Side-chain swaps in a minibinder against a putative transposase

The target is a putative transposase of the IS4/5 family from Burkholderiaceae, possibly a single domain of it.

Target sequence: MPTLPLSDDAWSQVRHLFPYSDARRFGRASRDPREVLNAVLWVVTQHERWQHLPADYPPSQTCYIKWLQWTRAGIMSEALLLLDLYSETEQQLERQLEEEQTA

Starting binder sequence: SLRRRMRVFLLRLMVRDYRDYMSWILRNRRRQGFRPDADFDEDDPAVRAMRRIFESRSREEARRVARDQLRSIERELRRAEEEEAEEERRRQ

Co-folded model of the target and the binder:
Amino acid sequence: MPTLPLSDDAWSQVRHLFPYSDARRFGRASRDPREVLNAVLWVVTQHERWQHLPADYPPSQTCYIKWLQWTRAGIMSEALLLLDLYSETEQQLERQLEEEQTA
Amino acid sequence: SLRRRMRVFLLRLMVRDYRDYMSWILRNRRRQGFRPDADFDEDDPAVRAMRRIFESRSREEARRVARDQLRSIERELRRAEEEEAEEERRRQ
């Protein structure tokens, strides 16, 4: 399980997956992908709920949508592999699937 | 492959989380409001669906939009599962 927020070393392993474009729309700055990833990992790796995302993280709406987009693009799979987190998240899914089948 | 298995896993988690998170959103949409970030692709169907959920005049319409979005994610999951199963059969 990773230390959250991600250390500089952990972030450096994956930052190439998250383009930080300077293409701003209407003069607004892009949300820092590192902060969004920290929020996603908090939910995904610690079996937490999106509505409980702490207020010092980016808005849960933003983080959930980015998670959908990143997962569809293959970015989340690659990030979890590079951070060596796939086995922990796999164990959590197996536990959740068992709970869903008994419900 | 491990990469395909991980994608299936993440899509399953997305479906589970969508049901839970959207149930909460539907109960609280008036208080939260939609807060778009500059980083959103406004043409993305998921972004448009989320905005419509918050901006719908009725909870019933919002529920319908959420259900349609969930079904879209579920179709994506089924495709990923079929691809992983086909890959597994070829290796046997």
């Amino acid at each position: 399980m990773p230390t959250l927020p991600l250390s500089d070393d952990a972030w450096s392993q994956v930052r190439h997956l998250f383009p930080y474009s300077d293409a701003r729309r209407f003069g607004r700055a892009s949300r820092d992908p590192r902060e969004v990833l920290n929020a996603v990992l908090w939910v995904v790796t610690q079996h937490e709920r999106w509505q409980h995302l702490p207020a010092d993280y980016p808005p849960s709406q933003t983080c959930y949508i980015k998670w959908l987009q990143w997962t569809r693009a293959g970015i989340m799979s690659e990030a979890l592999l590079l951070l060596d987190l796939y086995s922990e998240t796999e164990q959590q899914l197996e536990r959740q699937l068992e709970e869903e089948q008994t419900a | 492959s491990l990469r395909r298995r991980m994608r299936v896993f993440l899509l399953r988690l997305m479906v589970r989380d969508y049901r839970d998170y959207m149930s909460w959103i539907l109960r609280n949409r008036r208080r939260q409001g939609f807060r778009p970030d500059a980083d959103f692709d406004e043409d993305d169907p998921a972004v448009r669906a989320m905005r419509r959920i918050f901006e719908s005049r009725s909870r019933e319409e919002a529920r319908r939009v959420a259900r349609d979005q969930l079904r879209s994610i579920e179709r994506e999951l089924r495709r990923a599962e079929e691809e992983e199963a086909e890959e597994e059969r070829r290796r046997q």

All structures and binding effects described here are predicted by computation, and none has been measured.

1. What does Ala46Leu do in the binder's second helix? Predicted affinity stays about the same. Alanine only grazes the target's Leu68, whereas the longer leucine rests against both Leu68 and Arg72. Meanwhile the binder's Glu76 stops packing against that arginine, so one contact may simply replace another. The parent sequence, meaning the best design so far and the basis for each round, remains the starting binder.

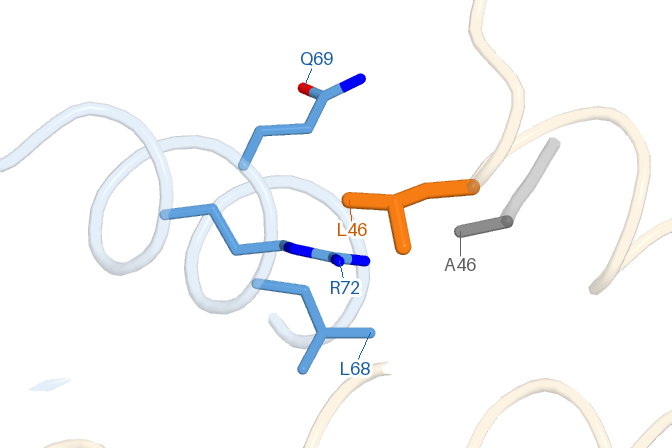
Ala46Leu is shown with the old side chain in gray, the new one in orange, and the target's Leu68, Gln69 and Arg72 in blue. Only one of the repeated predictions is pictured each time, with dashes for its possible hydrogen bonds; some don't hold up in repeat predictions, and the text doesn't count them.

2. How does the first helix respond to Leu10His with Leu13Lys? The variant is predicted to bind about as well, and the parent sequence stays. His10 keeps leucine's contacts with the target's Met76 and Leu80, gives up Thr71 and Ser77, and adds a hydrogen bond to Trp67. Lys13 still lies against the target's Val44 and Trp67, plausibly because the hydrocarbon stretch of lysine can stand in for leucine.

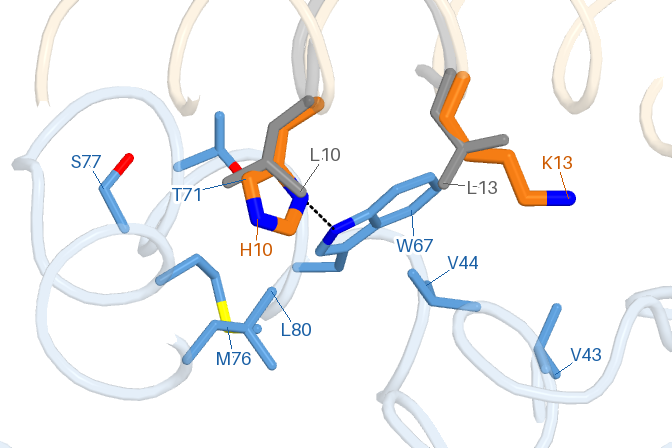
Leu10His and Leu13Lys are shown among target residues including Val44, Trp67, Met76 and Leu80.

3. What follows from Asp37Gly and Glu42His, in the loop after the first helix? Predicted binding is essentially unchanged, and neither swap is kept. Glycine removes the side chain that formed a salt bridge with the target's Arg31, while binder position 42 has no lasting contact before or after. A new hydrogen bond from the backbone of the binder's Pro36 to the target's Thr62 may offset the loss.

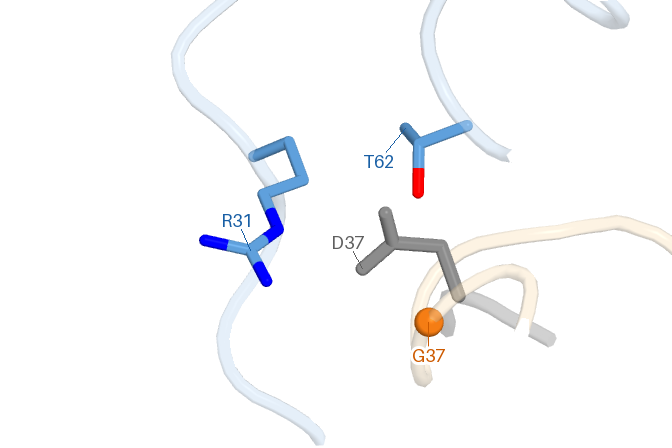
Asp37Gly is shown with the target's Arg31 and Thr62.

4. What happens with Arg3Lys in the first helix and Phe34Asp in the loop? Predicted affinity holds level, so the parent sequence stands. Lysine preserves the positive charge and the salt bridge to the target's Glu78, and also leans on Leu81. The binder's Phe34 only brushes the target's Gln61, so there is probably little to lose when an aspartate with no lasting contact replaces it.

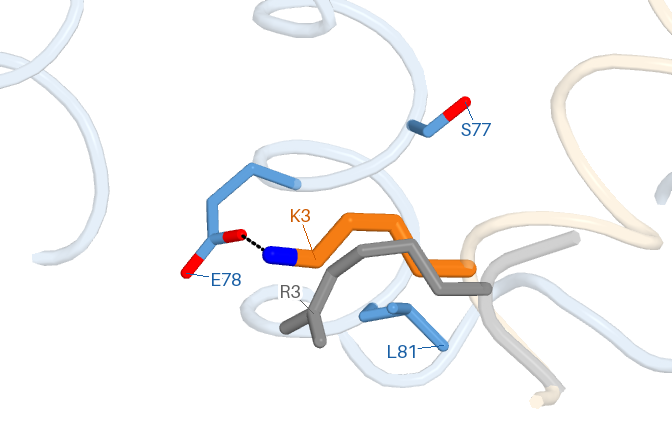
Arg3Lys appears beside the target's Ser77, Glu78 and Leu81.

5. How does Trp24His, late in the first helix, affect binding? It is predicted to make little difference and is not adopted. Both rings rest against the target's Gln51, which suggests that the smaller histidine supplies enough surface for this contact.

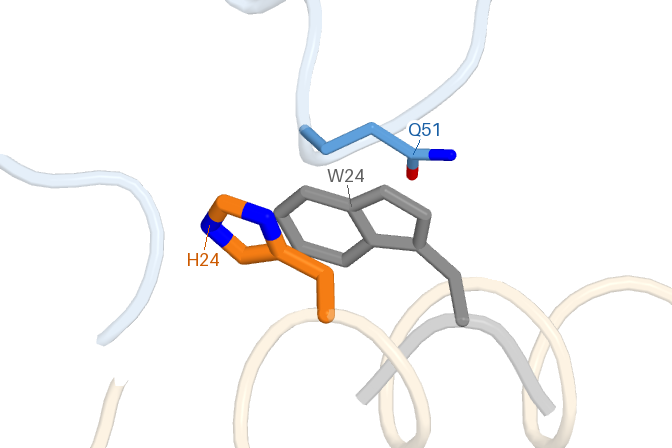
Trp24His is shown next to the target's Gln51.

6. What comes of pairing Arg3Thr in the first helix with Asp44Ser in the loop? The pair is predicted to bind much like the parent sequence, which stays in place. Threonine cannot form the salt bridge to the target's Glu78, and serine loses aspartate's hydrogen bond to the target's Gln69. Polar links like these compete with water, which may explain why they seem dispensable here.

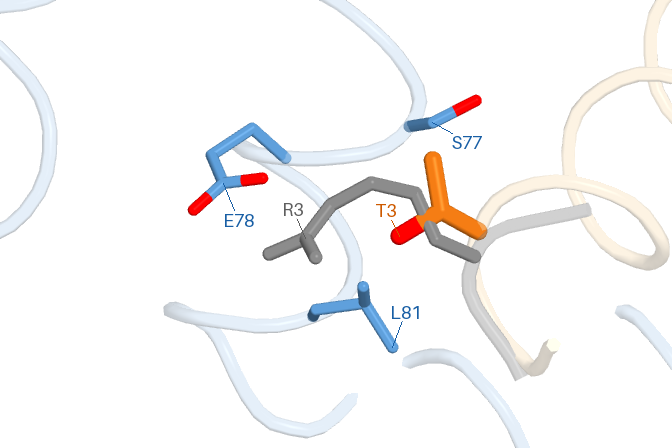
Arg3Thr is drawn with the target's Ser77, Glu78 and Leu81.

7. What does the loop swap Arg35Tyr do? It leaves predicted affinity about where it was and is not carried forward. The hydrogen bond to the target's Gln61 comes from the binder's backbone and survives the change of side chain. The tyrosine ring adds packing against the target's Pro59 and Gln61, with no evident benefit.

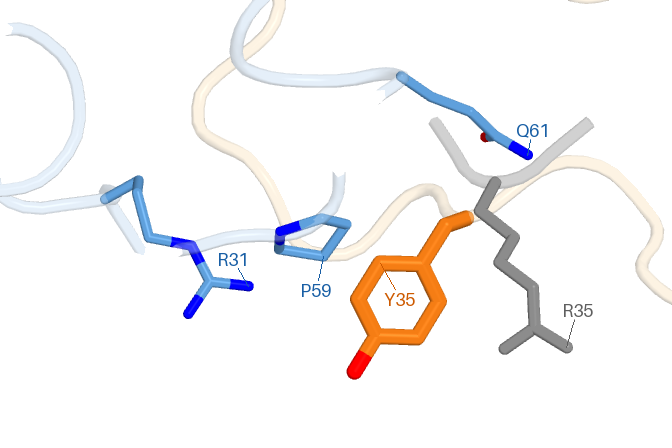
Arg35Tyr is shown near the target's Arg31, Pro59 and Gln61.

8. How does Arg3Val fare on its own in the first helix? Predicted binding is about the same, and the parent sequence keeps its arginine. The short, uncharged valine loses the salt bridge to the target's Glu78 and only skims Ser77 and Leu81. With no second swap involved, this is more direct evidence that the bridge contributes little.

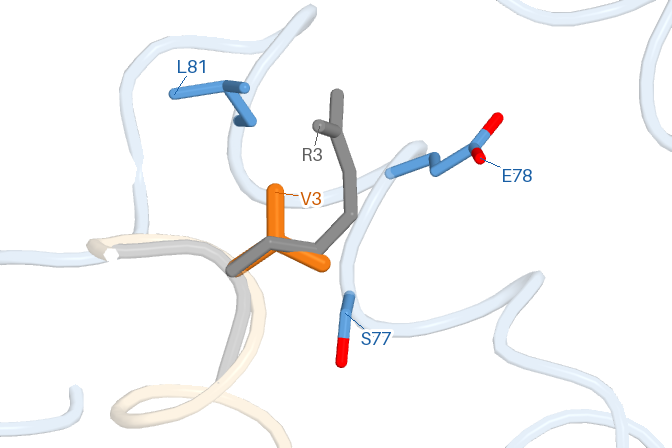
Arg3Val appears with the target's Ser77, Glu78 and Leu81.

9. What is the effect of Phe40Asp in the loop? Predicted affinity hardly moves, and the swap is set aside. Phenylalanine lies against the target's Thr62 and Ile65, whereas aspartate leaves them and forms a salt bridge with Lys66. Neighboring loop contacts also shift, so the loop seems able to trade nonpolar packing for polar interactions.

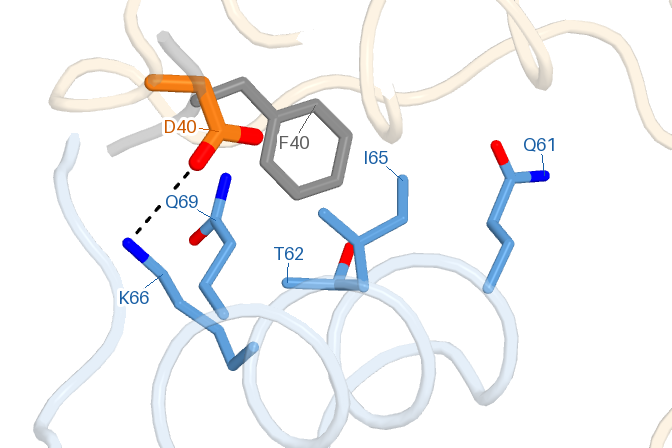
Phe40Asp is shown with target residues including Thr62, Ile65 and Lys66.

10. What do Asp37Asn and Phe40Ala do together in the loop? They are predicted to leave binding much as it is, and neither is retained. The neutral Asn37 still touches the target's Arg31 but has no salt bridge, and Ala40 no longer reaches the target's Thr62 and Ile65. No new contact appears in compensation, suggesting that neither original side chain is essential.

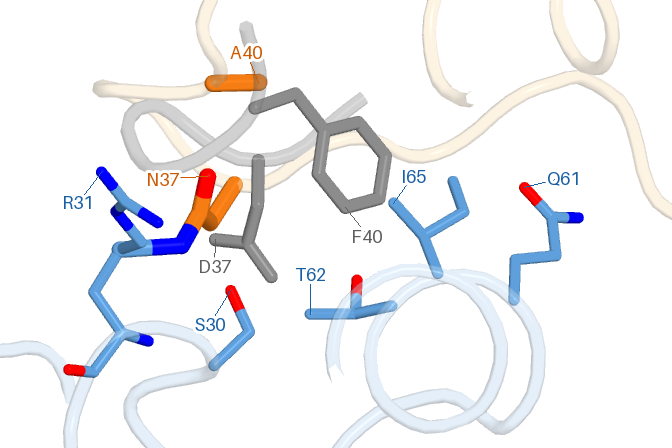
Asp37Asn and Phe40Ala are drawn with target residues including Arg31, Thr62 and Ile65.

11. What about Asp37Tyr in the loop with Phe54Arg in the second helix? Predicted affinity is comparable to that of the parent sequence, which is kept. Tyr37 loses aspartate's hold on the target's Arg31, and Arg54 loses phenylalanine's contact with the target's Gln61. Neither finds a stable new partner, so these contacts appear to be secondary.

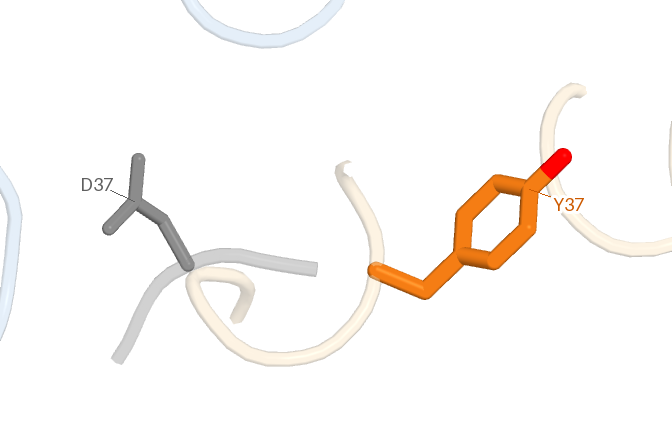
Asp37Tyr is shown with the old binder laid onto the new pose and no target residue near enough to draw.

12. How does Met50Tyr play out in the second helix? It is predicted to bind about equally well and is not taken up. Tyrosine keeps methionine's contact with the target's Ile65 and extends to Gln61. Losses elsewhere, including the contact between the binder's Leu10 and the target's Thr71, may cancel any gain from the larger ring.

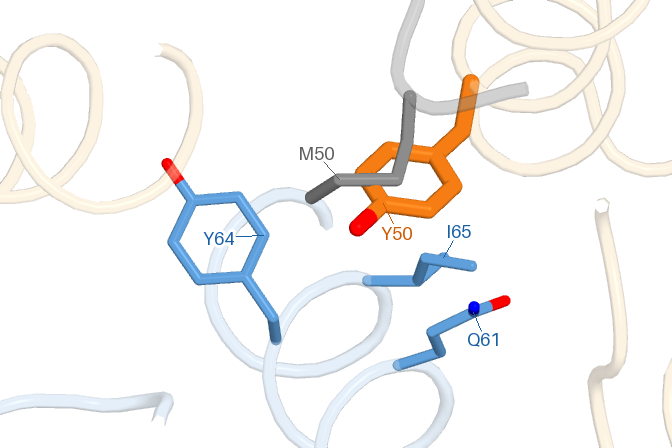
Met50Tyr is shown beside the target's Gln61, Tyr64 and Ile65.

13. What happens with Asp20Pro in the first helix and Phe34Ile in the loop? The pair is predicted to impair binding severely and is discarded. In the parent sequence, Asp20 forms a salt bridge with the target's Arg49 and a hydrogen bond with Gln51, while Phe34 only grazes the target's Gln61. The variant cannot be placed reliably on the target, so its contacts are unknown. Proline is the likelier cause, since it removes the charge and lacks the backbone hydrogen needed within a helix, but neither swap is tested alone.

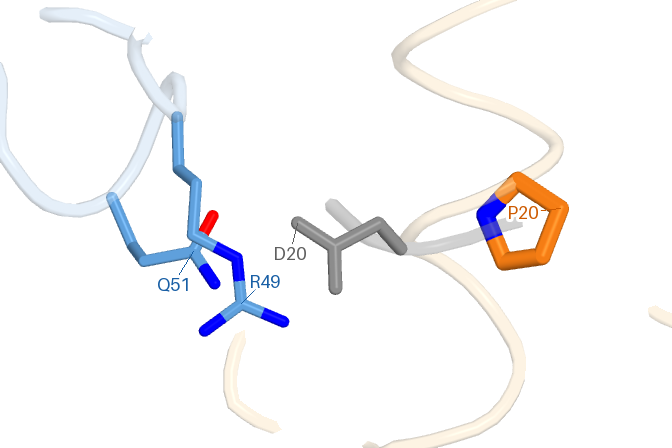
Asp20Pro is shown with the variant laid onto the earlier design's pose, beside the target's Arg49 and Gln51.

14. What does Tyr21Phe do in the first helix? Predicted affinity is roughly unchanged, and tyrosine stays. Removing the hydroxyl eliminates hydrogen bonds to the target's Ser60 and the backbone of Gln61, but the ring still nestles against Trp50, Ser60 and Tyr64. Whatever this position contributes probably comes mainly from the ring.

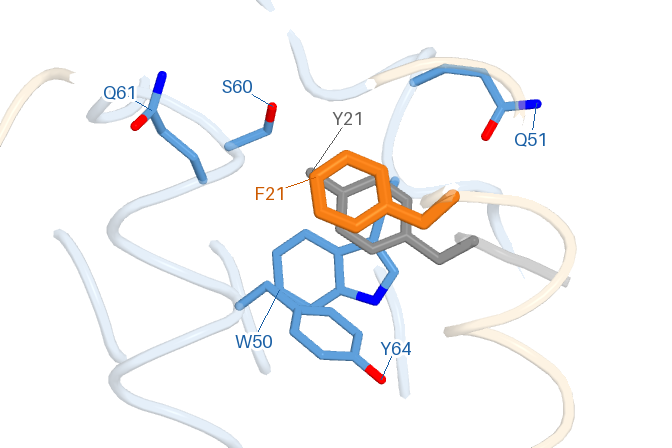
Tyr21Phe appears among the target's Trp50, Gln51, Ser60, Gln61 and Tyr64.

15. How does the binder respond to Met6Gln, early in the first helix? It is predicted to bind about as before, so the parent sequence is unchanged. Glutamine keeps methionine's contacts with the target's Ser77 and Tyr86 but loses Leu80. That a polar side chain of similar length serves as well suggests that methionine's hydrophobic tip is not required.

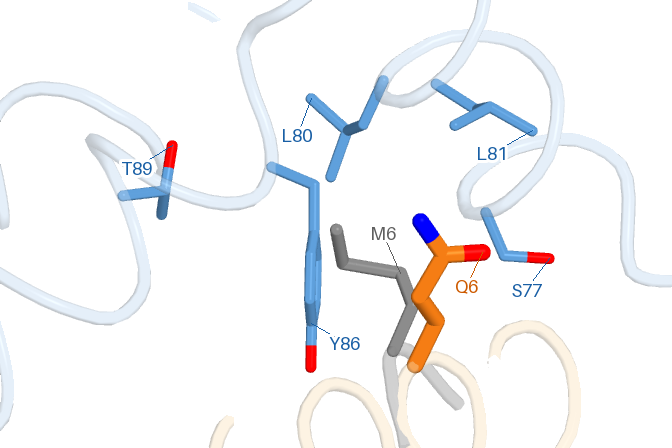
Met6Gln is drawn with target residues including Ser77, Leu80 and Tyr86.

16. What results from Gly33Leu in the loop? There is no appreciable change in predicted binding, and the swap is left behind. The backbone hydrogen bond to the target's Gln61 persists, and the added side chain finds no partner on the target. The loop apparently does not depend on glycine's flexibility here.

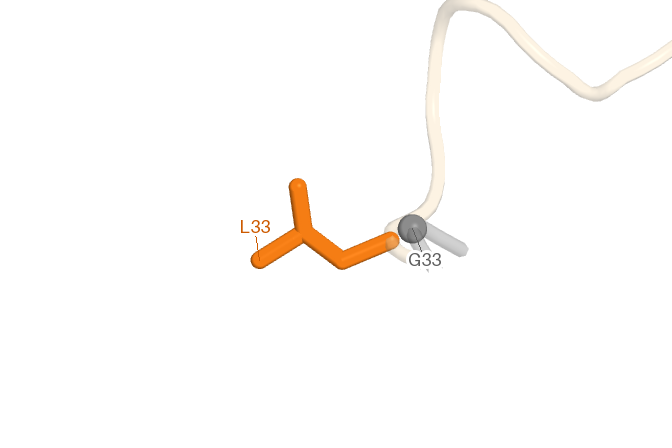
Gly33Leu is shown with no target residue close enough to be drawn.

17. What do Leu2Tyr and Met6Ala do at the start of the first helix? Together they are predicted to improve binding, and the variant becomes the parent sequence. Tyr2 lies against the target's Leu81 and Tyr86, as leucine did. Ala6 keeps the target's Ser77 and Tyr86 and touches Leu81 in place of Leu80. Nearby, the binder's Arg3 and Phe9 gain contacts with the target's Leu81 and Tyr86, respectively. A broad ring one turn from a small, helix-favoring alanine may let this end of the helix sit more snugly, though the credit cannot be divided between the swaps.

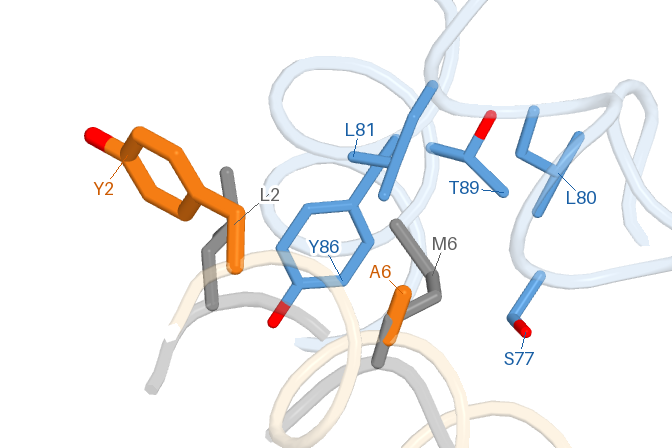
Leu2Tyr and Met6Ala are shown with the target's Ser77, Leu80, Leu81, Tyr86 and Thr89.

18. What is the effect of Leu11Tyr in the first helix? Predicted affinity is higher, and the swap joins Leu2Tyr and Met6Ala in the parent sequence. Leucine touches only the target's Thr71, while tyrosine spans Thr71 and Arg72. Aromatic rings pack well against arginine's long chain and flat charged group, which plausibly explains the gain. Contacts also shift around the binder's Tyr21 and loop, so part of the effect may be indirect.

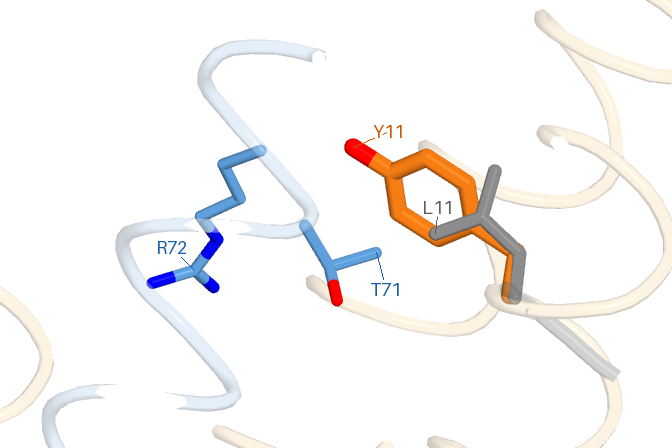
Leu11Tyr appears beside the target's Thr71 and Arg72.

19. How does Met14Ala in the first helix fare with Phe40Leu in the loop? The variant is predicted to bind worse, and neither swap is kept. Met14 reaches the target's Trp67, Leu68 and Thr71, but alanine retains only Trp67. Leu40 preserves phenylalanine's contacts with the target's Thr62 and Ile65 and adds Lys66. Since position 40 tolerates aspartate and alanine in the earlier parent sequence, lost packing at position 14 is the likelier explanation, although this round does not isolate it.

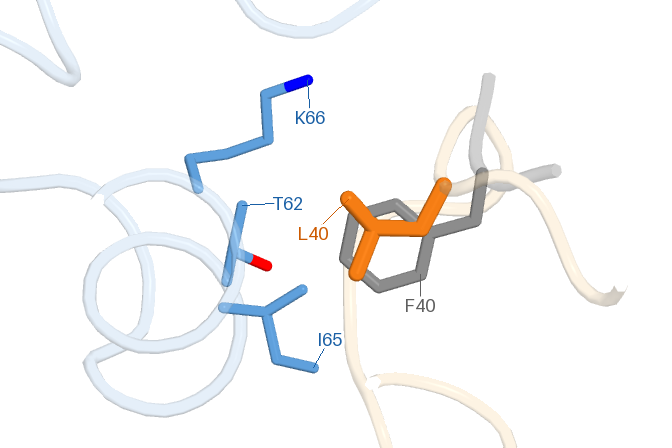
Phe40Leu is shown with the target's Thr62, Ile65 and Lys66.

The best design overall comes from round 18 and carries Leu2Tyr, Met6Ala and Leu11Tyr. It is predicted to bind far better than the starting binder, and its interface is modelled with confidence.

Final binder sequence: SYRRRARVFLYRLMVRDYRDYMSWILRNRRRQGFRPDADFDEDDPAVRAMRRIFESRSREEARRVARDQLRSIERELRRAEEEEAEEERRRQ

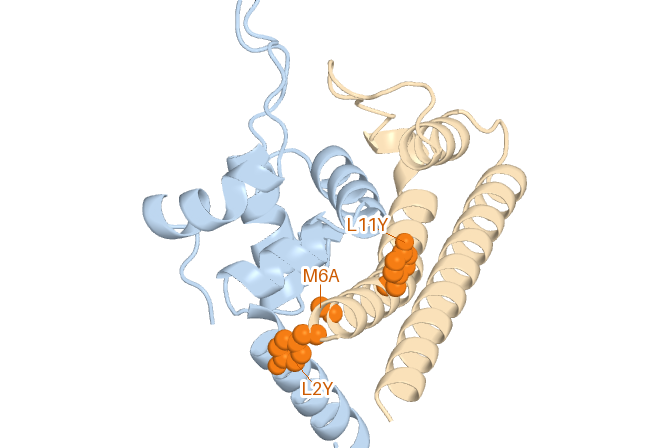
The whole final complex is shown with the target in pale blue, the binder in pale orange, and the side chains that differ from the start as orange spheres.

What does this target want from a binder? The predictions favor a long first helix with a well-fitted, largely nonpolar face. They favor tyrosine at binder position 2 together with alanine at 6, facing the target's Ser77, Leu81 and Tyr86, and tyrosine at 11, against the target's Thr71 and Arg72. A long hydrophobic side chain probably suits position 14, where it covers the target's Trp67, Leu68 and Thr71. At position 21, either tyrosine or phenylalanine fits against the target's Trp50 and Tyr64.

Along the same helix, Leu10 and Leu13 meet the surface around the target's Trp67, though histidine and lysine are tolerated there as a pair. The binder's Asp20 supplies a negative charge opposite the target's Arg49. Its Phe9, Asp17 and Tyr18 also line the modelled interface, but they are never varied, so their requirements are untested.

The predictions are largely indifferent to the salt bridges from binder positions 3 and 37, and to the extra bulk tried in the loop and second helix. They disfavor Asp20Pro with Phe34Ile and Met14Ala with Phe40Leu. By inference, the things to avoid are proline within the main binding helix and a side chain at position 14 too small to cover its hydrophobic patch.